User: How can a small protein grip a surface that mixes oily, aromatic and charged side chains, when every polar group it buries must give up its water? My target is the DUF4116 domain-containing protein of Streptobacillus moniliformis, possibly just one domain of it.

Target: MENIKITDKNKAMELLTKGFNNEVVLNGMPQVTDFSEELLADKEVAIALIKQYHHNYEFISEDLKKDKEIGRIYLDIEPRDFQNLHPELRDDFELSKMAVDKWIINLSFVSDRLKDNDEFMRPIIEKDDFRLRYASKRLQEQISKEKEENIGWNVKKDKQQELER

Starting minibinder: MTELEKAFIEIKHVIARKVLDGEPLDPKDILKDIKKKFPDVDSRRLDQIIHLVVRVLKKIGFTEEQVDSNKVQILIAEELQ

Co-folded model of the target and the binder:
């Protein structure tokens, strides 16, 4: 038996946007594998597929997996699945910040570049020192040195005042 | 009634209960509970249905004031047909 693929964009959009009811859910929901490769590479169709079920992201074209608008829509639906987004999206400052703000566990899945980025990491660490462990080794060492210098400065200041007494 | 049909009804009941009780609608937690009751139903289909129902409820714009609204109960009643 031949599997007939959906290839017409107007038909695809009709199927993906029709209303919710028992019959549609049980028997009439198109599956992502029913769509042609050309439609899985069409941004409007891909967005509709992801809005239907965000795990359909796995099946859209590789170029669209890198699309920032698609990443935002995905995270609006289920931020806890941030780790499944393309590495280029997990390297995006805005999307990664959005994801971490929605669920702190996502911090472990941001790119190594962002884990080494002061603008990205320092506000997170300021709110919760525990998150220092997620930063790059360079940033961990730099922040630790800064804390030691502040302690050392205060000790030197107190000794200075004592000697001037 | 098929196992999928039974699962769909149970999903709607679980979600309705959570809305009425003011509990968060977490698809991952709901899936865990539903999988225990319907281990022979495909987990991807269960997850798709859960996400669909949750998204429909979010799309109509629930607030705490709307938790007891007829919209939630009418939507659920329509889906129980």
């Amino acid at each position: 038996m031949e599997n007939i693929k959906i290839t017409d964009k107007n038909k695809a959009m009709e199927l993906l946007t029709k209303g919710f009811n028992n019959e549609v859910v049980l028997n009439g929901m198109p599956q992502v594998t029913d769509f042609s490769e050309e439609l899985l590479a069409d941004k409007e169709v891909a967005i509709a597929l992801i809005k239907q079920y965000h795990h359909n992201y796995e099946f859209i074209s590789e170029d669209l997996k890198k699309d920032k608008e698609i990443g935002r829509i995905y995270l609006d639906i289920e931020p806890r699945d941030f780790q499944n987004l393309h590495p280029e999206l997990r390297d995006d400052f805005e999307l990664s910040k959005m994801a971490v703000d929605k669920w702190i566990i996502n911090l472990s899945f941001v790119s190594d570049r962002l884990k080494d980025n002061d603008e990205f990491m320092r506000p997170i660490i300021e709110k919760d020192d525990f998150r220092l462990r997620y930063a790059s080794k360079r940033l961990q060492e730099q922040i630790s040195k800064e804390k030691e210098e502040n302690i050392g400065w205060n000790v030197k200041k107190d000794k200075q005042q004592e000697l001037e007494r | 009634m098929t196992e999928l049909e039974k699962a769909f009804i149970e999903i709607k009941h679980v979600i309705a209960r959570k809305v009425l009780d003011g509990e968060p609608l977490d698809p991952k937690d709901i899936l865990k509970d539903i999988k225990k009751k319907f281990p022979d139903v495909d987990s991807r289909r269960l997850d798709q249905i859960i996400h669909l129902v949750v998204r429909v409820l979010k799309k109509i714009g629930f607030t705490e004031e709307q938790v007891d609204s007829n919209k939630v109960q009418i939507l659920i009643a329509e889906e129980l047909q």

Expert: It needs to cover nonpolar patches while finding partners for buried polar groups. All structures and outcomes here come from prediction, and none is confirmed by experiment. Each step makes replacements in the incumbent, the best binder so far, and is compared with it.

User: What does E5M do in the binder's first helix?

Expert: E5 has no contacts to assign, because the starting design has no reliable placement on the target. The variant scores above it and becomes the incumbent. M5 rests against target N22, and an uncharged, flexible side chain is probably easier to bury there than a carboxylate.

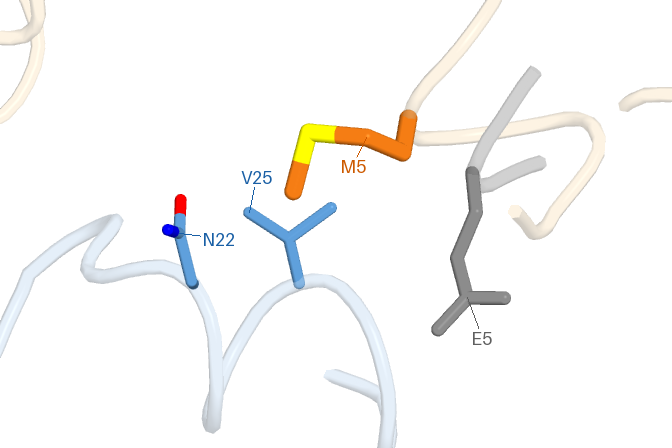
E5M near target N22 and V25, with the earlier binder overlaid on the new pose, the old side chain gray, the new one orange and target residues blue. In every panel, a dashed line is a polar contact in that particular model; the text goes by what most predictions agree on, which may be fewer bonds.

User: What about I74K, in helix 4?

Expert: I74 has no consistent contact with the target. The replacement is disfavored by the calculation, and the binder's placement becomes uncertain. Isoleucine may support the binder's own fold in a way that lysine cannot.

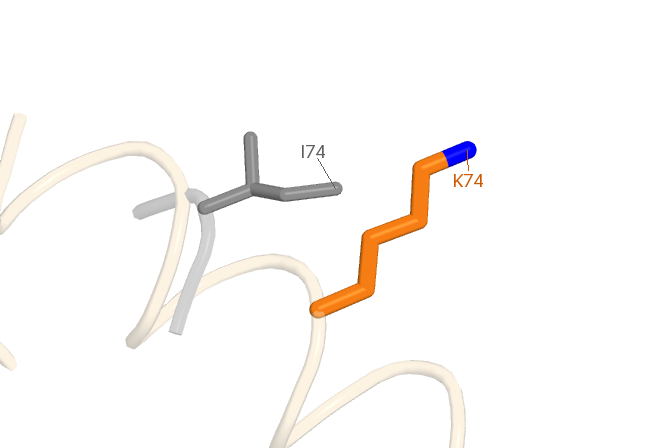
I74K overlaid on the incumbent's pose, with no target residue close enough to show.

User: And L80I, in the same helix?

Expert: L80 lies against target K51 and Q52. The variant is a poorer predicted binder, with no dependable pose. Isoleucine is just as oily, but it branches closer to the backbone, which may spoil the fit or the helix.

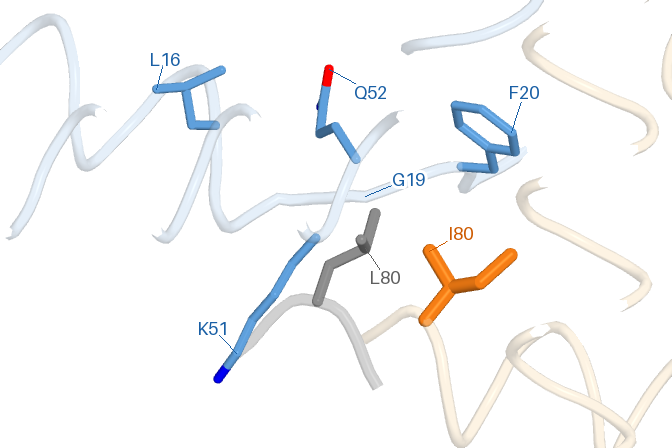
L80I overlaid on the incumbent's pose, near target L16, G19, F20, K51 and Q52.

User: What happens with M5E+Q73G?

Expert: M5 touches target N22, and Q73 hydrogen-bonds to it. The pair scores below the incumbent. The binder shifts, with E5 against target L26 and G73 making no steady contact. Binder R45 and Q48 lose their hydrogen bonds to the target's M29 backbone and Q52. Either the added charge or glycine's flexibility could be responsible.

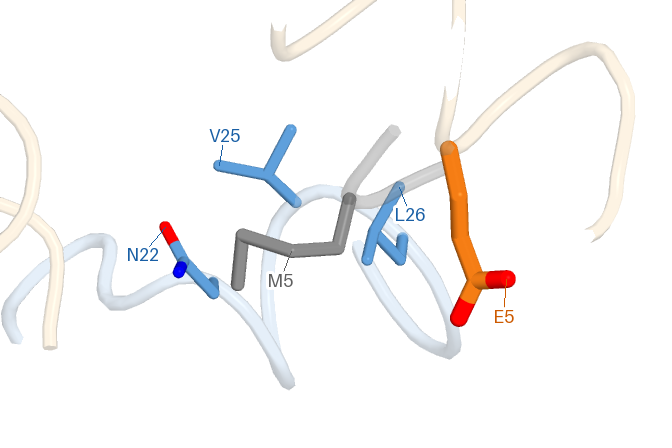
M5E beside target N22, V25 and L26.

User: How does P27R fare in helix 2?

Expert: P27 only grazes target E78. The replacement is predicted to be severely damaging, and no trustworthy pose remains. Although arginine could in principle pair with that glutamate, proline's rigidity may matter more for shaping the helix.

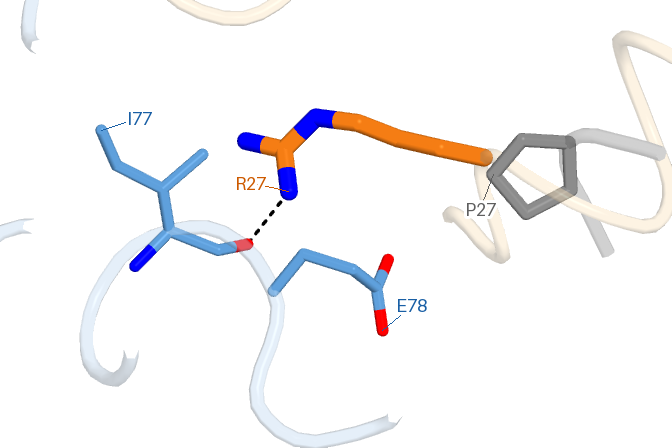
P27R near target I77 and E78.

User: What about R45K, in helix 3?

Expert: R45 lies against target M29 and hydrogen-bonds to its backbone. Lysine is predicted to be tolerated, with essentially no change, so the incumbent stays. K45 touches target Q31 instead, while binder I49 meets M29 and binder F8 meets target F20 and V25. These contacts may offset the lost bond.

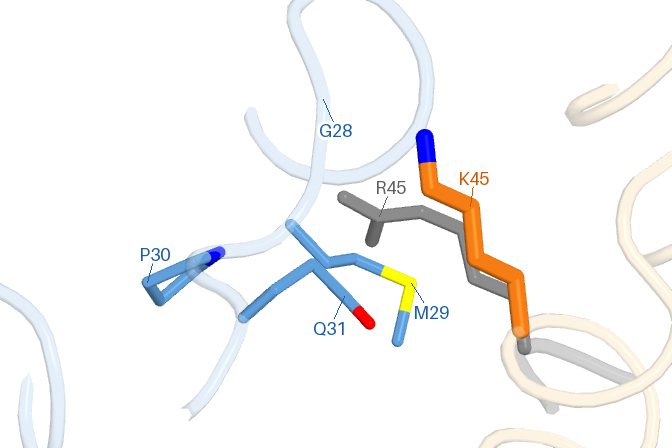
R45K beside target G28, M29, P30 and Q31.

User: And K58R, further along that helix?

Expert: K58 has no lasting contact with the target. The modelled interaction gets stronger, and R58 is carried forward. It makes no steady contact either, but binder T2 now touches and hydrogen-bonds to target E23, while binder Q73 loses its bond to target N22. The effect appears indirect.

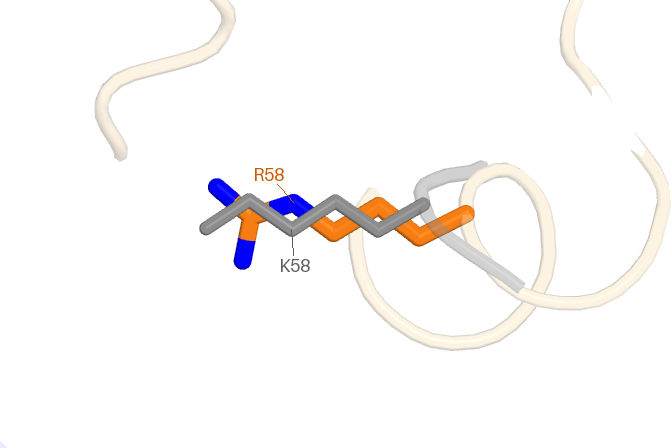
K58R, with no target residue close enough to show.

User: What does M5E do by itself?

Expert: In this incumbent, M5 sits against target E23 and L26. The variant scores far below it. E5 still touches L26, but the binder shifts and its T2 loses hold of E23, despite a new salt bridge from binder K28 to target D81. A carboxylate probably suits neither the oily leucine nor the like-charged glutamate.

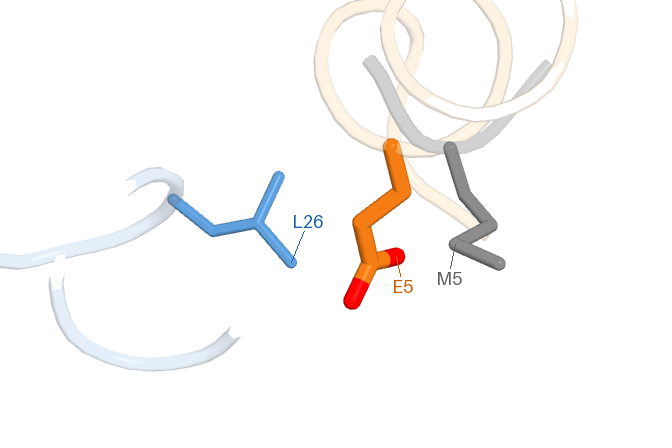
M5E near target L26, with the earlier binder overlaid on the new pose.

User: What about Q66E, in a binder loop?

Expert: Q66 makes no regular contact with the target. The replacement is strongly disfavored by the calculation, which no longer settles on a pose. The contacts offer no explanation.

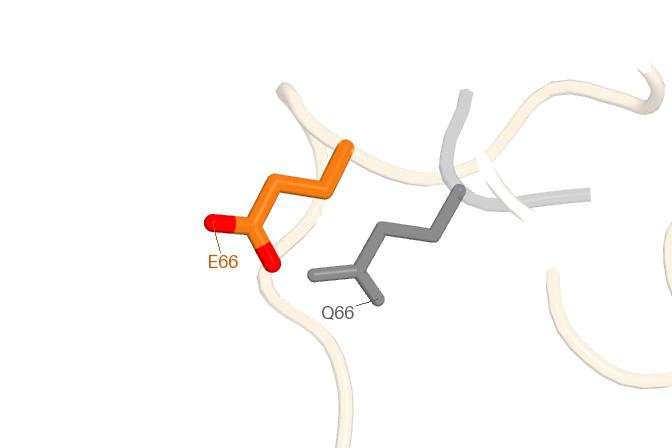
Q66E overlaid on the incumbent's pose, with no target residue close enough to show.

User: How about L57I+Q73D?

Expert: L57, in helix 3, has no steady target contact. Q73 now touches target F20 and N21 and hydrogen-bonds to the F20 backbone. The variant is a much better predicted binder and becomes the incumbent. Neither I57 nor D73 keeps a contact with the target. The pair might adjust how the binder's helices sit together, but neither replacement can be credited alone.

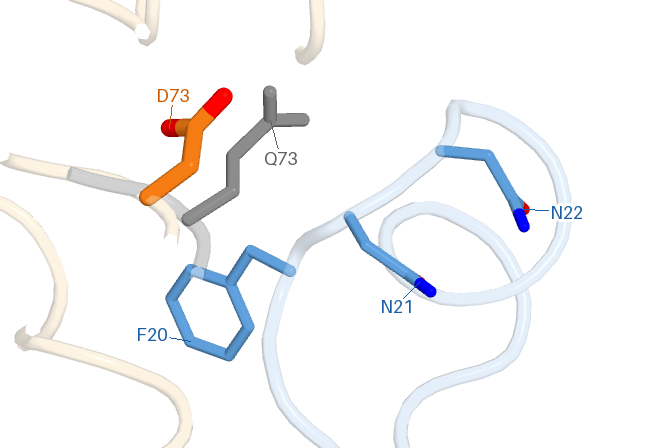
Q73D near target F20, N21 and N22.

User: What does Q66E do in this background?

Expert: Q66 again lacks a consistent target contact. This time the variant scores about level with the incumbent, which stays. E66 makes no steady contact either. The same replacement can thus have very different effects, perhaps because this incumbent's pose is harder to unsettle.

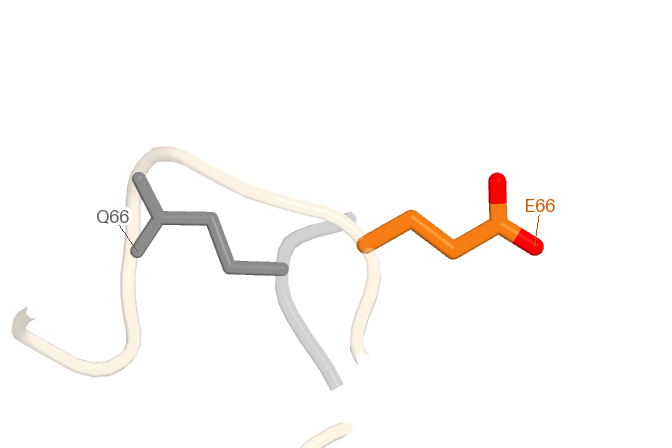
Q66E, with no target residue close enough to show.

User: And M5E+I9K, both in helix 1?

Expert: M5 still rests on target E23 and L26, while I9 has no steady partner on the target. The modelled interaction gets much weaker. E5 touches L26, K9 finds no partner, and the binder shifts, breaking the hydrogen bonds from its T2 to target E23 and N27. This resembles M5E alone, though K9 may contribute.

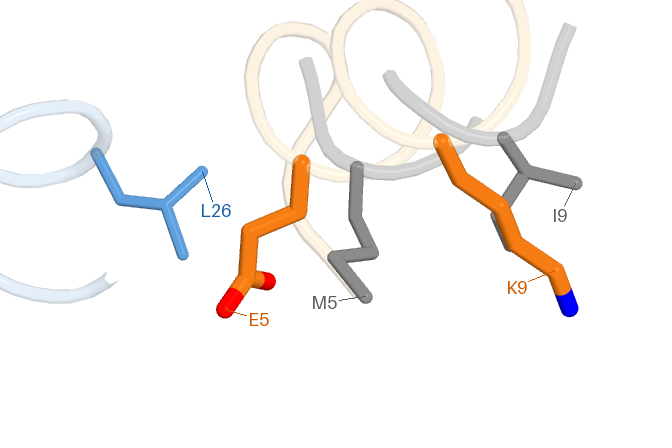
M5E+I9K near target L26, with the earlier binder overlaid on the new pose.

User: What about P24E, in a loop?

Expert: P24 has no persistent contact with the target. The replacement is predicted to be tolerated, leaving the result about the same and the incumbent in place. E24 just brushes target R80, probably too lightly for the opposite charges to help.

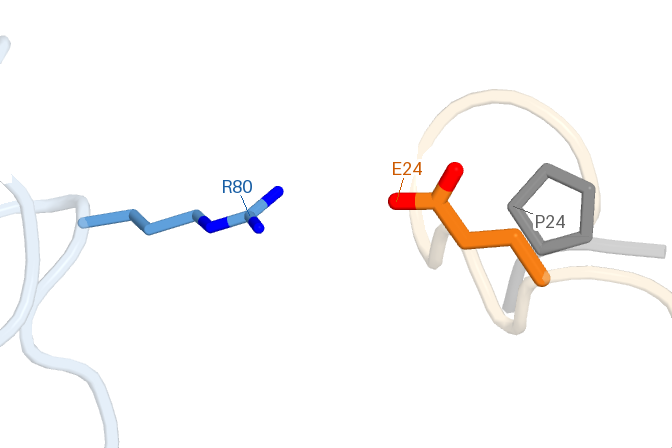
P24E near target R80.

User: What happens with R44H+R45F?

Expert: R44 lies against target Y53 and hydrogen-bonds to target N56. R45 touches target M29 and bonds to the backbone of M29 and P30. The pair is predicted to be highly damaging, and the placement becomes unreliable. The rings probably cannot reproduce arginine's reach and hydrogen bonding, though their separate effects are unknown.

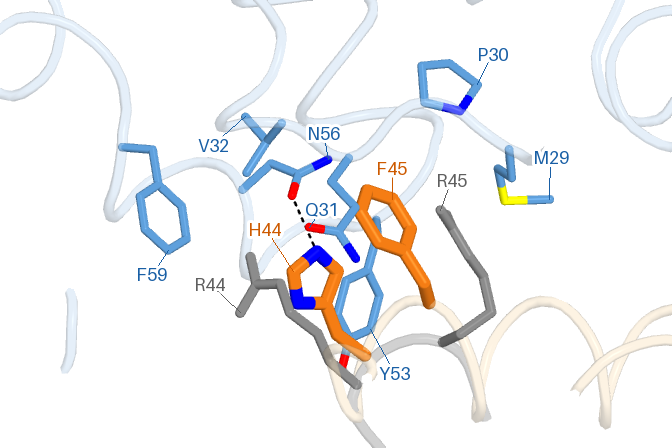
R44H+R45F near target M29, P30, Q31, Y53 and N56.

User: And E79R, in helix 4?

Expert: E79 makes only glancing contact with target K51. The variant scores far below the incumbent. R79 holds no steady contact, the binder shifts, and its T2 loses the bonds to target E23 and N27. Placing a positive charge near that lysine may disturb the docking.

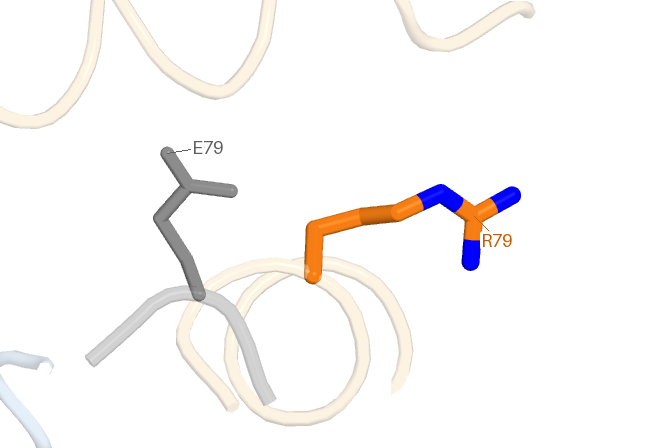
E79R with the earlier binder overlaid on the new pose and no target residue close enough to show.

User: Which design comes out best, and what does this target want?

Expert: The best carries E5M+L57I+K58R+Q73D. It scores far above the start and has a confidently predicted interface.

Final minibinder: MTELMKAFIEIKHVIARKVLDGEPLDPKDILKDIKKKFPDVDSRRLDQIIHLVVRVIRKIGFTEEQVDSNKVDILIAEELQ

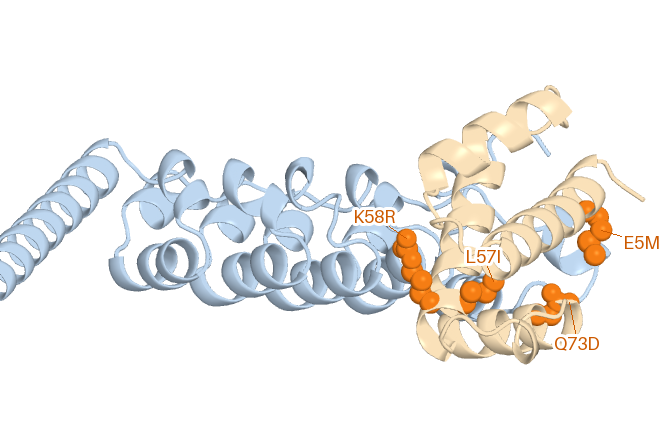
The final complex, with the target pale blue, the binder pale orange and side chains that differ from the start as orange spheres.

The predictions favor nonpolar cover for target L26, supplied by binder L4, M5 and F8, and for target F20, supplied by binder F8, L52, I76 and L80. At the edge, the small polar binder T2 hydrogen-bonds to target E23 and N27.

Helix 3 provides polar side chains. Binder R44, D47 and Q48 lie against target Y53 and hydrogen-bond to target N56, Y53 and Q52, respectively. Binder H51 meets target H54, while binder R45 and R55 bond to the target's backbone. Many of these roles rest on the modelled structure alone.

The calculation favors keeping methionine at binder position 5, leucine at 80, arginine at 44 and a long basic side chain at 45. It also favors R58 and the I57 and D73 pair, although they make no steady target contact. It disfavors glutamate at 5, isoleucine at 80, histidine and phenylalanine together at 44 and 45, and positive replacements at 27, 74 and 79.